The target is a Toprim domain-containing protein from Candidatus Verstraetearchaeota.

Target sequence: MKSYRYYLEMVNEIRSIIEEMNYNLSMVIVEGRNDEKVLRDFGLKIPVYRFRETGLPNFIFIEEITKKFKGKHITILLDFDEKGIEMANYLSRELESKGVKIDYHFRNTLGKLMIKEGIRHIEEISAIKRKAEI

Starting binder sequence: NDDNSYDYDDPEDVQKLIDILEVINKFLKKMLKMGLSKKLKKIIKLMIRAVKKIKKILKKGKVKKQEQVQIKFLFEDFKVLVKQVKKEIAKQ

In silico complex, binder last:
Amino acid sequence: MKSYRYYLEMVNEIRSIIEEMNYNLSMVIVEGRNDEKVLRDFGLKIPVYRFRETGLPNFIFIEEITKKFKGKHITILLDFDEKGIEMANYLSRELESKGVKIDYHFRNTLGKLMIKEGIRHIEEISAIKRKAEI
Amino acid sequence: NDDNSYDYDDPEDVQKLIDILEVINKFLKKMLKMGLSKKLKKIIKLMIRAVKKIKKILKKGKVKKQEQVQIKFLFEDFKVLVKQVKKEIAKQ
Repeated sequence: MKSYRYYLEMVNEIRSIIEEMNYNLSMVIVEGRNDEKVLRDFGLKIPVYRFRETGLPNFIFIEEITKKFKGKHITILLDFDEKGIEMANYLSRELESKGVKIDYHFRNTLGKLMIKEGIRHIEEISAIKRKAEI
Repeated sequence: NDDNSYDYDDPEDVQKLIDILEVINKFLKKMLKMGLSKKLKKIIKLMIRAVKKIKKILKKGKVKKQEQVQIKFLFEDFKVLVKQVKKEIAKQ
């Protein structure tokens, strides 16, 4: 059984990861609006692109990101279910081939914390914060 | 629905898919010659670009595992564009 202190420490760890992202990255790709909201609530300050809410085909989205972020460091924080992992790998490969620098450290670090809590969707991170308030 | 059911290691399946994509490409190019709205023409052009990307991968020879994933997502893009065409036509 996990304590209030356990969840408080996890919230602080997530905030620390996001603060490092603010200083090291130019942008973050997420699936949708709720994912961005959760990351902003944890202190994300850099630009976010919500790839599912554009209505664009993926290959057009990739072109638009490349145009703006070629040579820059970004990360991809899609959900950690099977489809989200597959999409993140696809976007990473396509964007890297076009000269965007993909960071894997922050995605992997955050993913390990989410797996420990049995959550797979970025927006579910808000539940950790609620458990820290009880 | 119809997902990636083709065996990309089977030359007959690859050729069947190329042939289907050629038929689709001809149909889409015919549609561009119709008096369509500017918005609908844009969607059709994006569909043609998706078909061209898939055909290019299939025609280079052996389709690598990563390229099979790329084709999967290009077909998903095509399906999104089909929905947009239907939505645009329904506004008439």

All structures and binding outcomes here are computer predictions, not measurements.

## Variant 1: V80L

V80, on the binder's third helix, has no steady contact with the target. Would a V80L variant outcompete the starting design?

Result: Yes, plausibly it would, and it becomes the current lead. L80 rests against P57 in a target loop. Leucine's extra length probably lets it reach a nonpolar ring that valine falls short of.

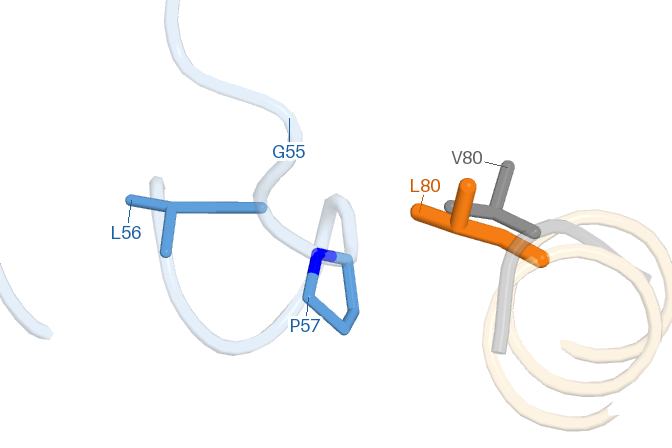
V80L near target G55, L56 and P57, with the old side chain gray, the new one orange and target residues blue. Dashes in these pictures mark polar contacts in a single prediction; the text follows the consensus of the predictions, so the two can differ.

## Variant 2: L80P

The current lead's L80 touches target P57. Does L80P make a better or a worse binder?

Result: A far worse binder is predicted, so L80 stays. The model cannot place this variant on the target with confidence. Proline lacks the backbone NH that a helix needs, and probably distorts the helix carrying most of the binder's contacts.

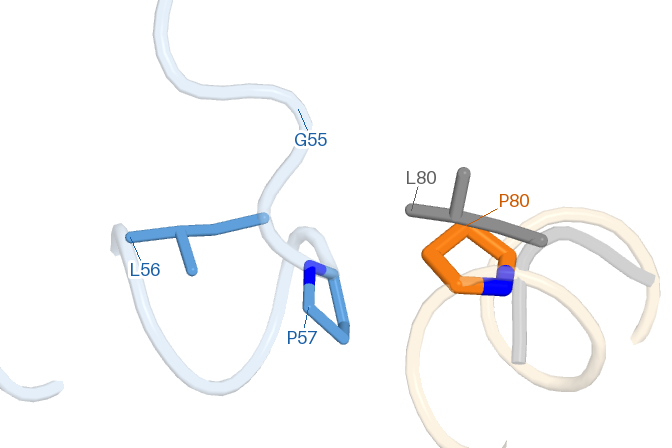
L80P near target G55, L56 and P57.

## Variant 3: Q66E

Binder Q66, on the third helix, lies against target R93. True or false: Q66E weakens binding?

Result: False; predicted binding barely shifts, and Q66 is kept. E66 still touches R93, but no salt bridge appears. Placing opposite charges side by side does not guarantee a useful pairing.

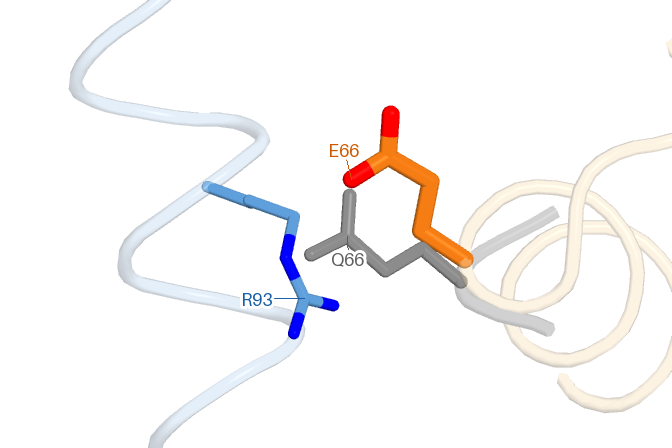
Q66E beside target R93.

## Variant 4: Q84F

Binder Q84, on the third helix, hydrogen-bonds to the backbone of target G55. What is the expected outcome of Q84F?

Result: Probably greatly diminished binding, so Q84 stays. F84 meets target L56, but its ring cannot make the hydrogen bond. Other contacts rearrange too. Binder I43, M47 and V69 now touch target I60, F59 and Y90, respectively, while binder L46 leaves I60 and binder R49 loses both F59 and its salt bridge to E63. The new nonpolar contacts apparently cannot make up for the lost polar ones.

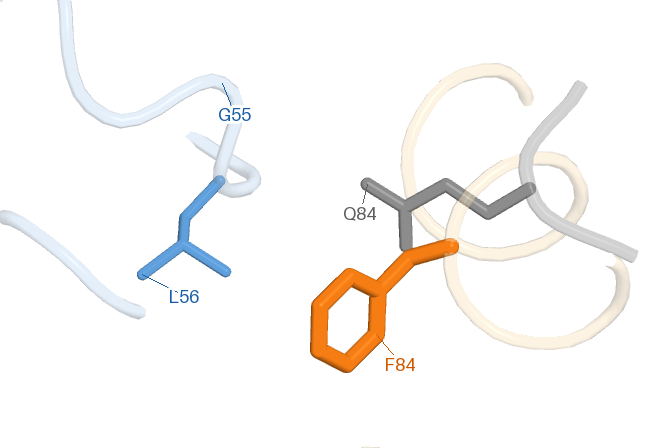
Q84F near target G55 and L56.

## Variant 5: L46I

In the current lead, L46 on the second helix touches target F59 and I60. What's the verdict on L46I?

Result: Neutral, with predicted binding about the same, and L46 remains. I46 touches the same two residues, suggesting that this hydrophobic patch cares little about where the side chain branches.

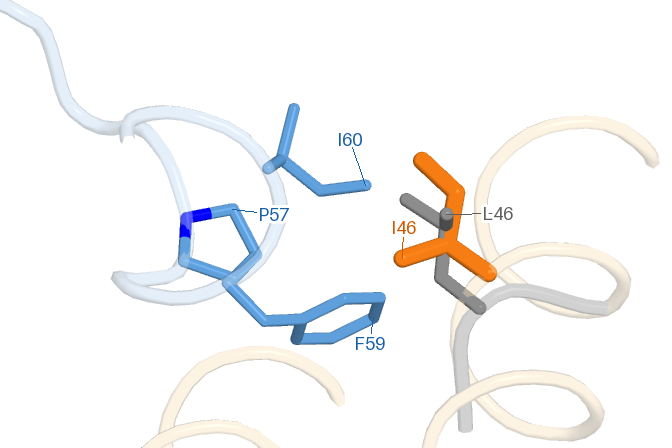
L46I near target P57, F59 and I60.

## Variant 6: F73W

Binder F73, on the third helix, sits against E86, M87 and Y90 of a target helix. Does F73W favour or disfavour binding?

Result: It is predicted to do neither, and F73 is retained. W73 keeps all three contacts and adds a hydrogen bond to E86. The site seems to have room for the larger ring, though the bond brings no clear gain, perhaps because water serves E86 equally well.

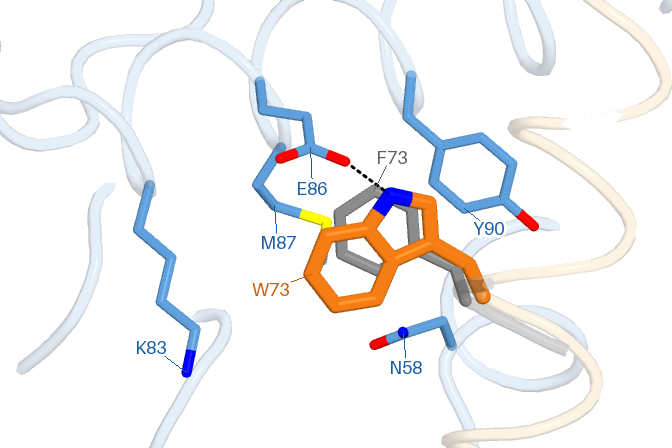
F73W among target N58, K83, E86, M87 and Y90.

## Variant 7: L80K

Binder L80 leans on the ring of target P57. Would an L80K variant outcompete the current lead?

Result: No, plausibly it would lose, so L80 stays. K80 only grazes target N58, the P57 contact is gone, and binder Q84 loses its hydrogen bond to G55. Length alone seems insufficient here: leucine's nonpolar tip probably suits P57 better than a flexible, charged chain does.

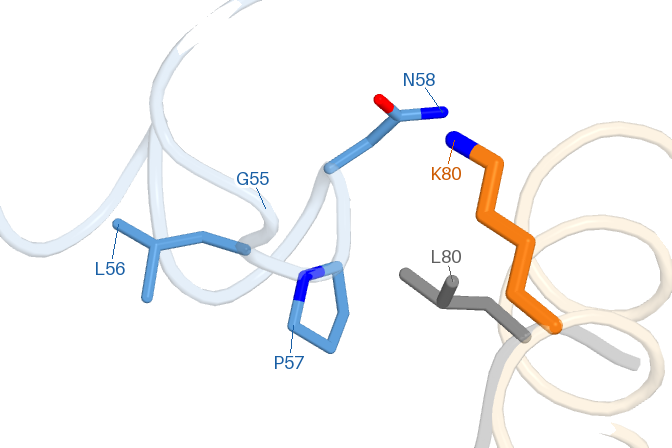
L80K near target G55, L56, P57 and N58.

## Variant 8: L46F

Binder L46 contacts the target's F59 and I60. Is the binder better or worse with L46F?

Result: Neither; predicted binding stays comparable, and L46 is kept. F46 still reaches I60 but trades F59 for P57. With leucine, isoleucine and phenylalanine faring alike, the position appears to accept hydrophobic side chains of several shapes.

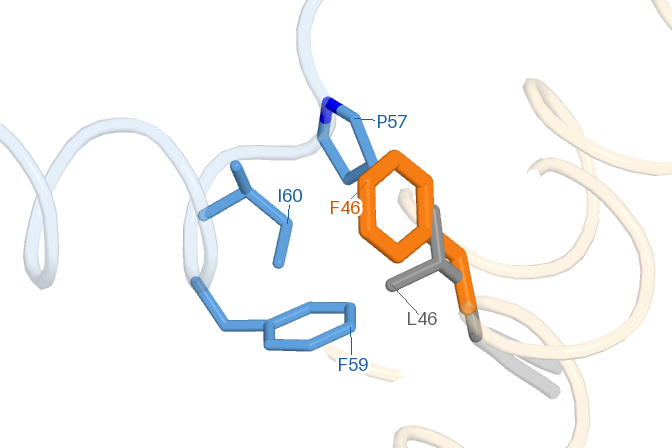
L46F near target P57, F59 and I60.

## Variant 9: F73M

The ring of binder F73 spans target E86, M87 and Y90. True or false: F73M weakens binding?

Result: False; computed binding hardly moves, and F73 remains. M73 touches the same three residues. An aromatic ring seems unnecessary so long as a sizeable nonpolar side chain covers this surface.

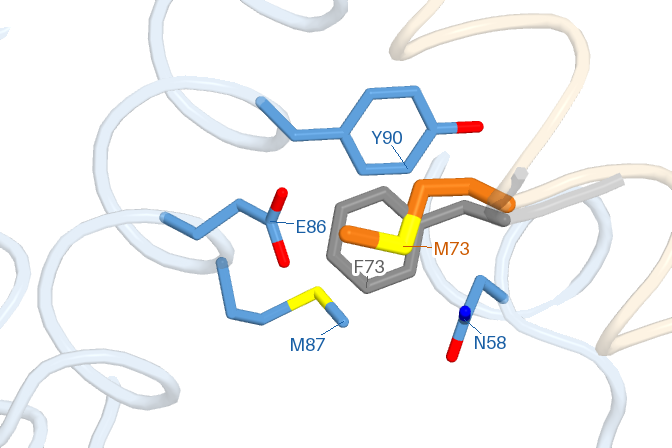
F73M among target N58, E86, M87 and Y90.

## Variant 10: F73Q

Binder F73 presents a nonpolar face to target E86, M87 and Y90. What is the expected outcome of F73Q?

Result: Probably diminished binding, so F73 stays. Q73 touches only Y90, and binder D77, a helical turn away, loses a hydrogen bond to target N58. Glutamine is close to methionine in size, so its polarity is the likelier problem.

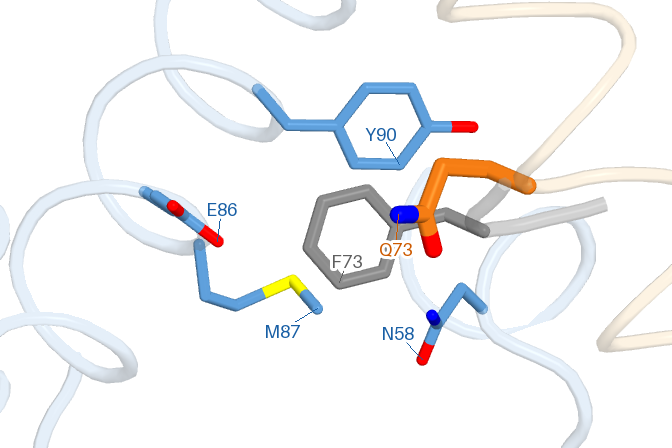
F73Q among target N58, E86, M87 and Y90.

## Variant 11: D77E

Binder D77, on the third helix, nestles against target P57, N58 and F59. It hydrogen-bonds to the backbone of N58 and F59 and to the N58 side chain. What's the verdict on D77E?

Result: Strongly unfavourable, with much weaker predicted binding, and D77 is kept. No reliable bound arrangement emerges. Aspartate appears to cap the start of a target helix, where backbone NH groups need acceptors. Glutamate has the same charge, but its extra carbon probably pushes the carboxylate out of position.

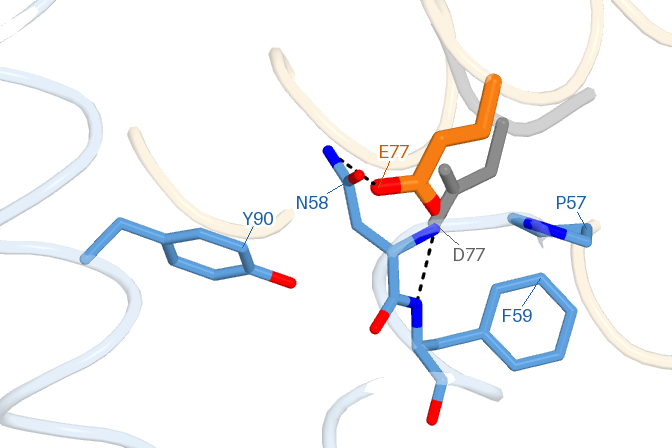
D77E near target P57, N58, F59 and Y90.

## Variant 12: L81Q

Binder L81, on the third helix, lies against target P57. Does L81Q favour or disfavour binding?

Result: It is predicted to disfavour binding heavily, so L81 stays. The modelled complex is too uncertain to show new contacts. A polar amide is probably a poor cover for the proline ring, and losing leucine may also expose the neighbouring D77 hydrogen bonds to water.

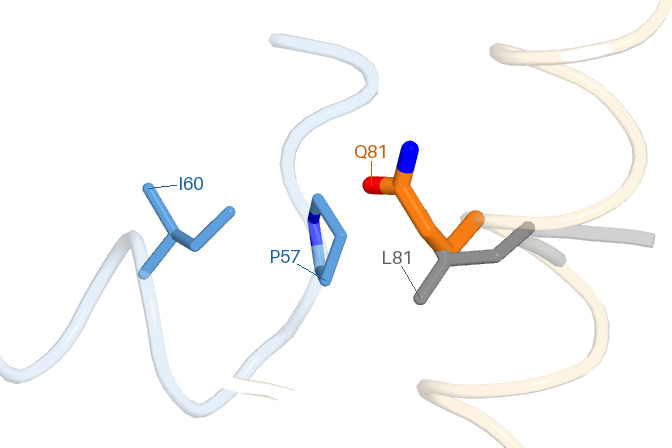
L81Q near target P57 and I60.

## Variant 13: L74Y

In the current lead, L74 on the third helix only brushes target F59. Would an L74Y variant outcompete that lead?

Result: Yes, plausibly it would, and it becomes the current lead, carrying V80L along. Y74 settles against F59. The larger aromatic side chain probably closes a gap and buries more of the target's phenyl ring.

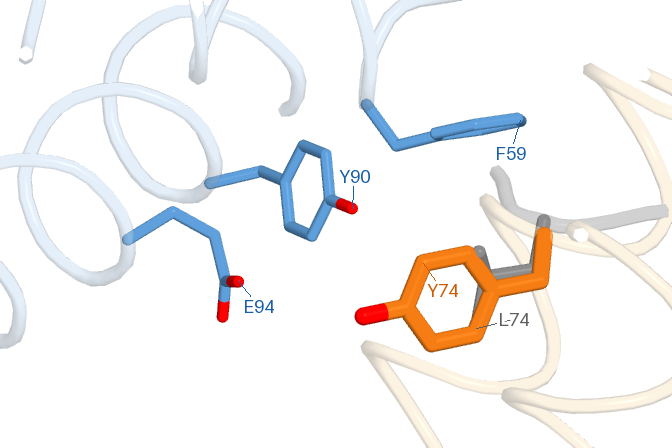
L74Y near target F59, Y90 and E94.

## Variant 14: N4D

N4, in a loop near the binder's N-terminus, makes no lasting target contact. Does N4D make a better or a worse binder?

Result: Neither; expected binding stays comparable, and N4 is retained. D4 makes no steady contact either, so the added charge is probably too remote to matter.

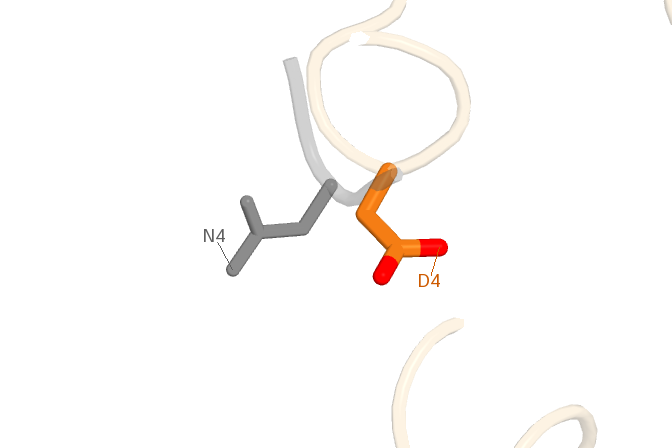
N4D, with no target residue close enough to draw.

## Variant 15: I71V

Binder I71 is on the third helix but does not consistently touch the target. True or false: I71V weakens binding?

Result: False; modelled binding is essentially level, and I71 remains. V71 also stays clear of the target. Even on the main binding helix, a small change outside the contact face can apparently pass unnoticed.

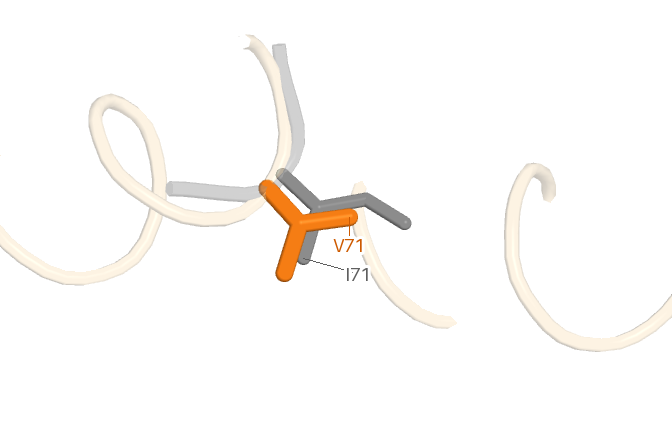
I71V, with no target residue close enough to draw.

## Variant 16: I20V

I20, on the binder's first helix, has no steady target contact. What is the expected outcome of I20V?

Result: Probably unchanged binding, so I20 is kept. V20 likewise sits outside the interface, and the binder seems to tolerate the loss of one carbon here.

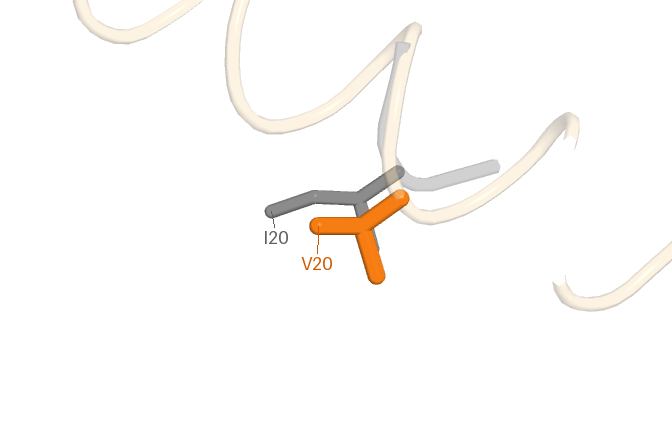
I20V, with no target residue close enough to draw.

## The best design

The best design carries V80L and L74Y. It is predicted to bind far better than the starting design, with a confidently modelled interface.

Final binder sequence: NDDNSYDYDDPEDVQKLIDILEVINKFLKKMLKMGLSKKLKKIIKLMIRAVKKIKKILKKGKVKKQEQVQIKFYFEDFKLLVKQVKKEIAKQ

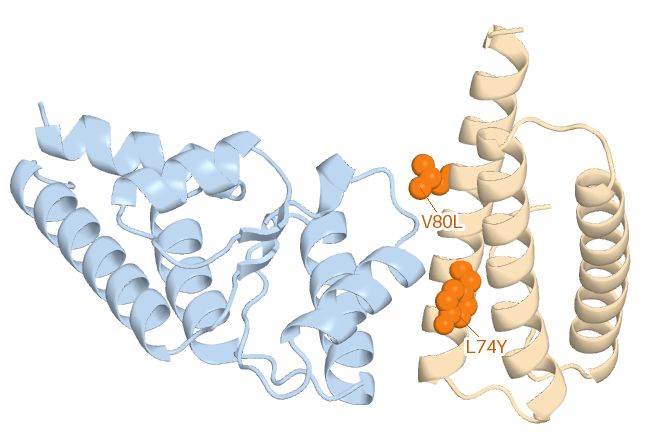
The whole final complex, with the target pale blue, the binder pale orange and the side chains that differ from the start as orange spheres.

## What does this target want from a binder?

The predictions favour a binder that grips the target stretch from G55 to I60 and covers the nearby helix face at E86, M87 and Y90. They call for aspartate at binder position 77 to hydrogen-bond with N58 and F59, leucine at 81 against P57, and glutamine at 84 to reach the G55 backbone.

Around these anchors, they favour nonpolar surface. Tyrosine at binder position 74 meets F59 better than leucine does. Leucine is the best residue tried at 80, although its P57 contact is not a steady one in the final model, so that contact may not fully explain the gain. Position 73 accepts phenylalanine, tryptophan or methionine, and position 46 accepts leucine, isoleucine or phenylalanine.

The final model also has salt bridges from binder R49 to target E63 and binder K72 to target E86, plus a hydrogen bond from binder Q70 to target E94. Those binder positions are untested, so their importance is unknown.

The predictions argue against lengthening D77, replacing Q84 with phenylalanine, putting proline into the binding helix, or placing polar or charged side chains at 73, 80 or 81.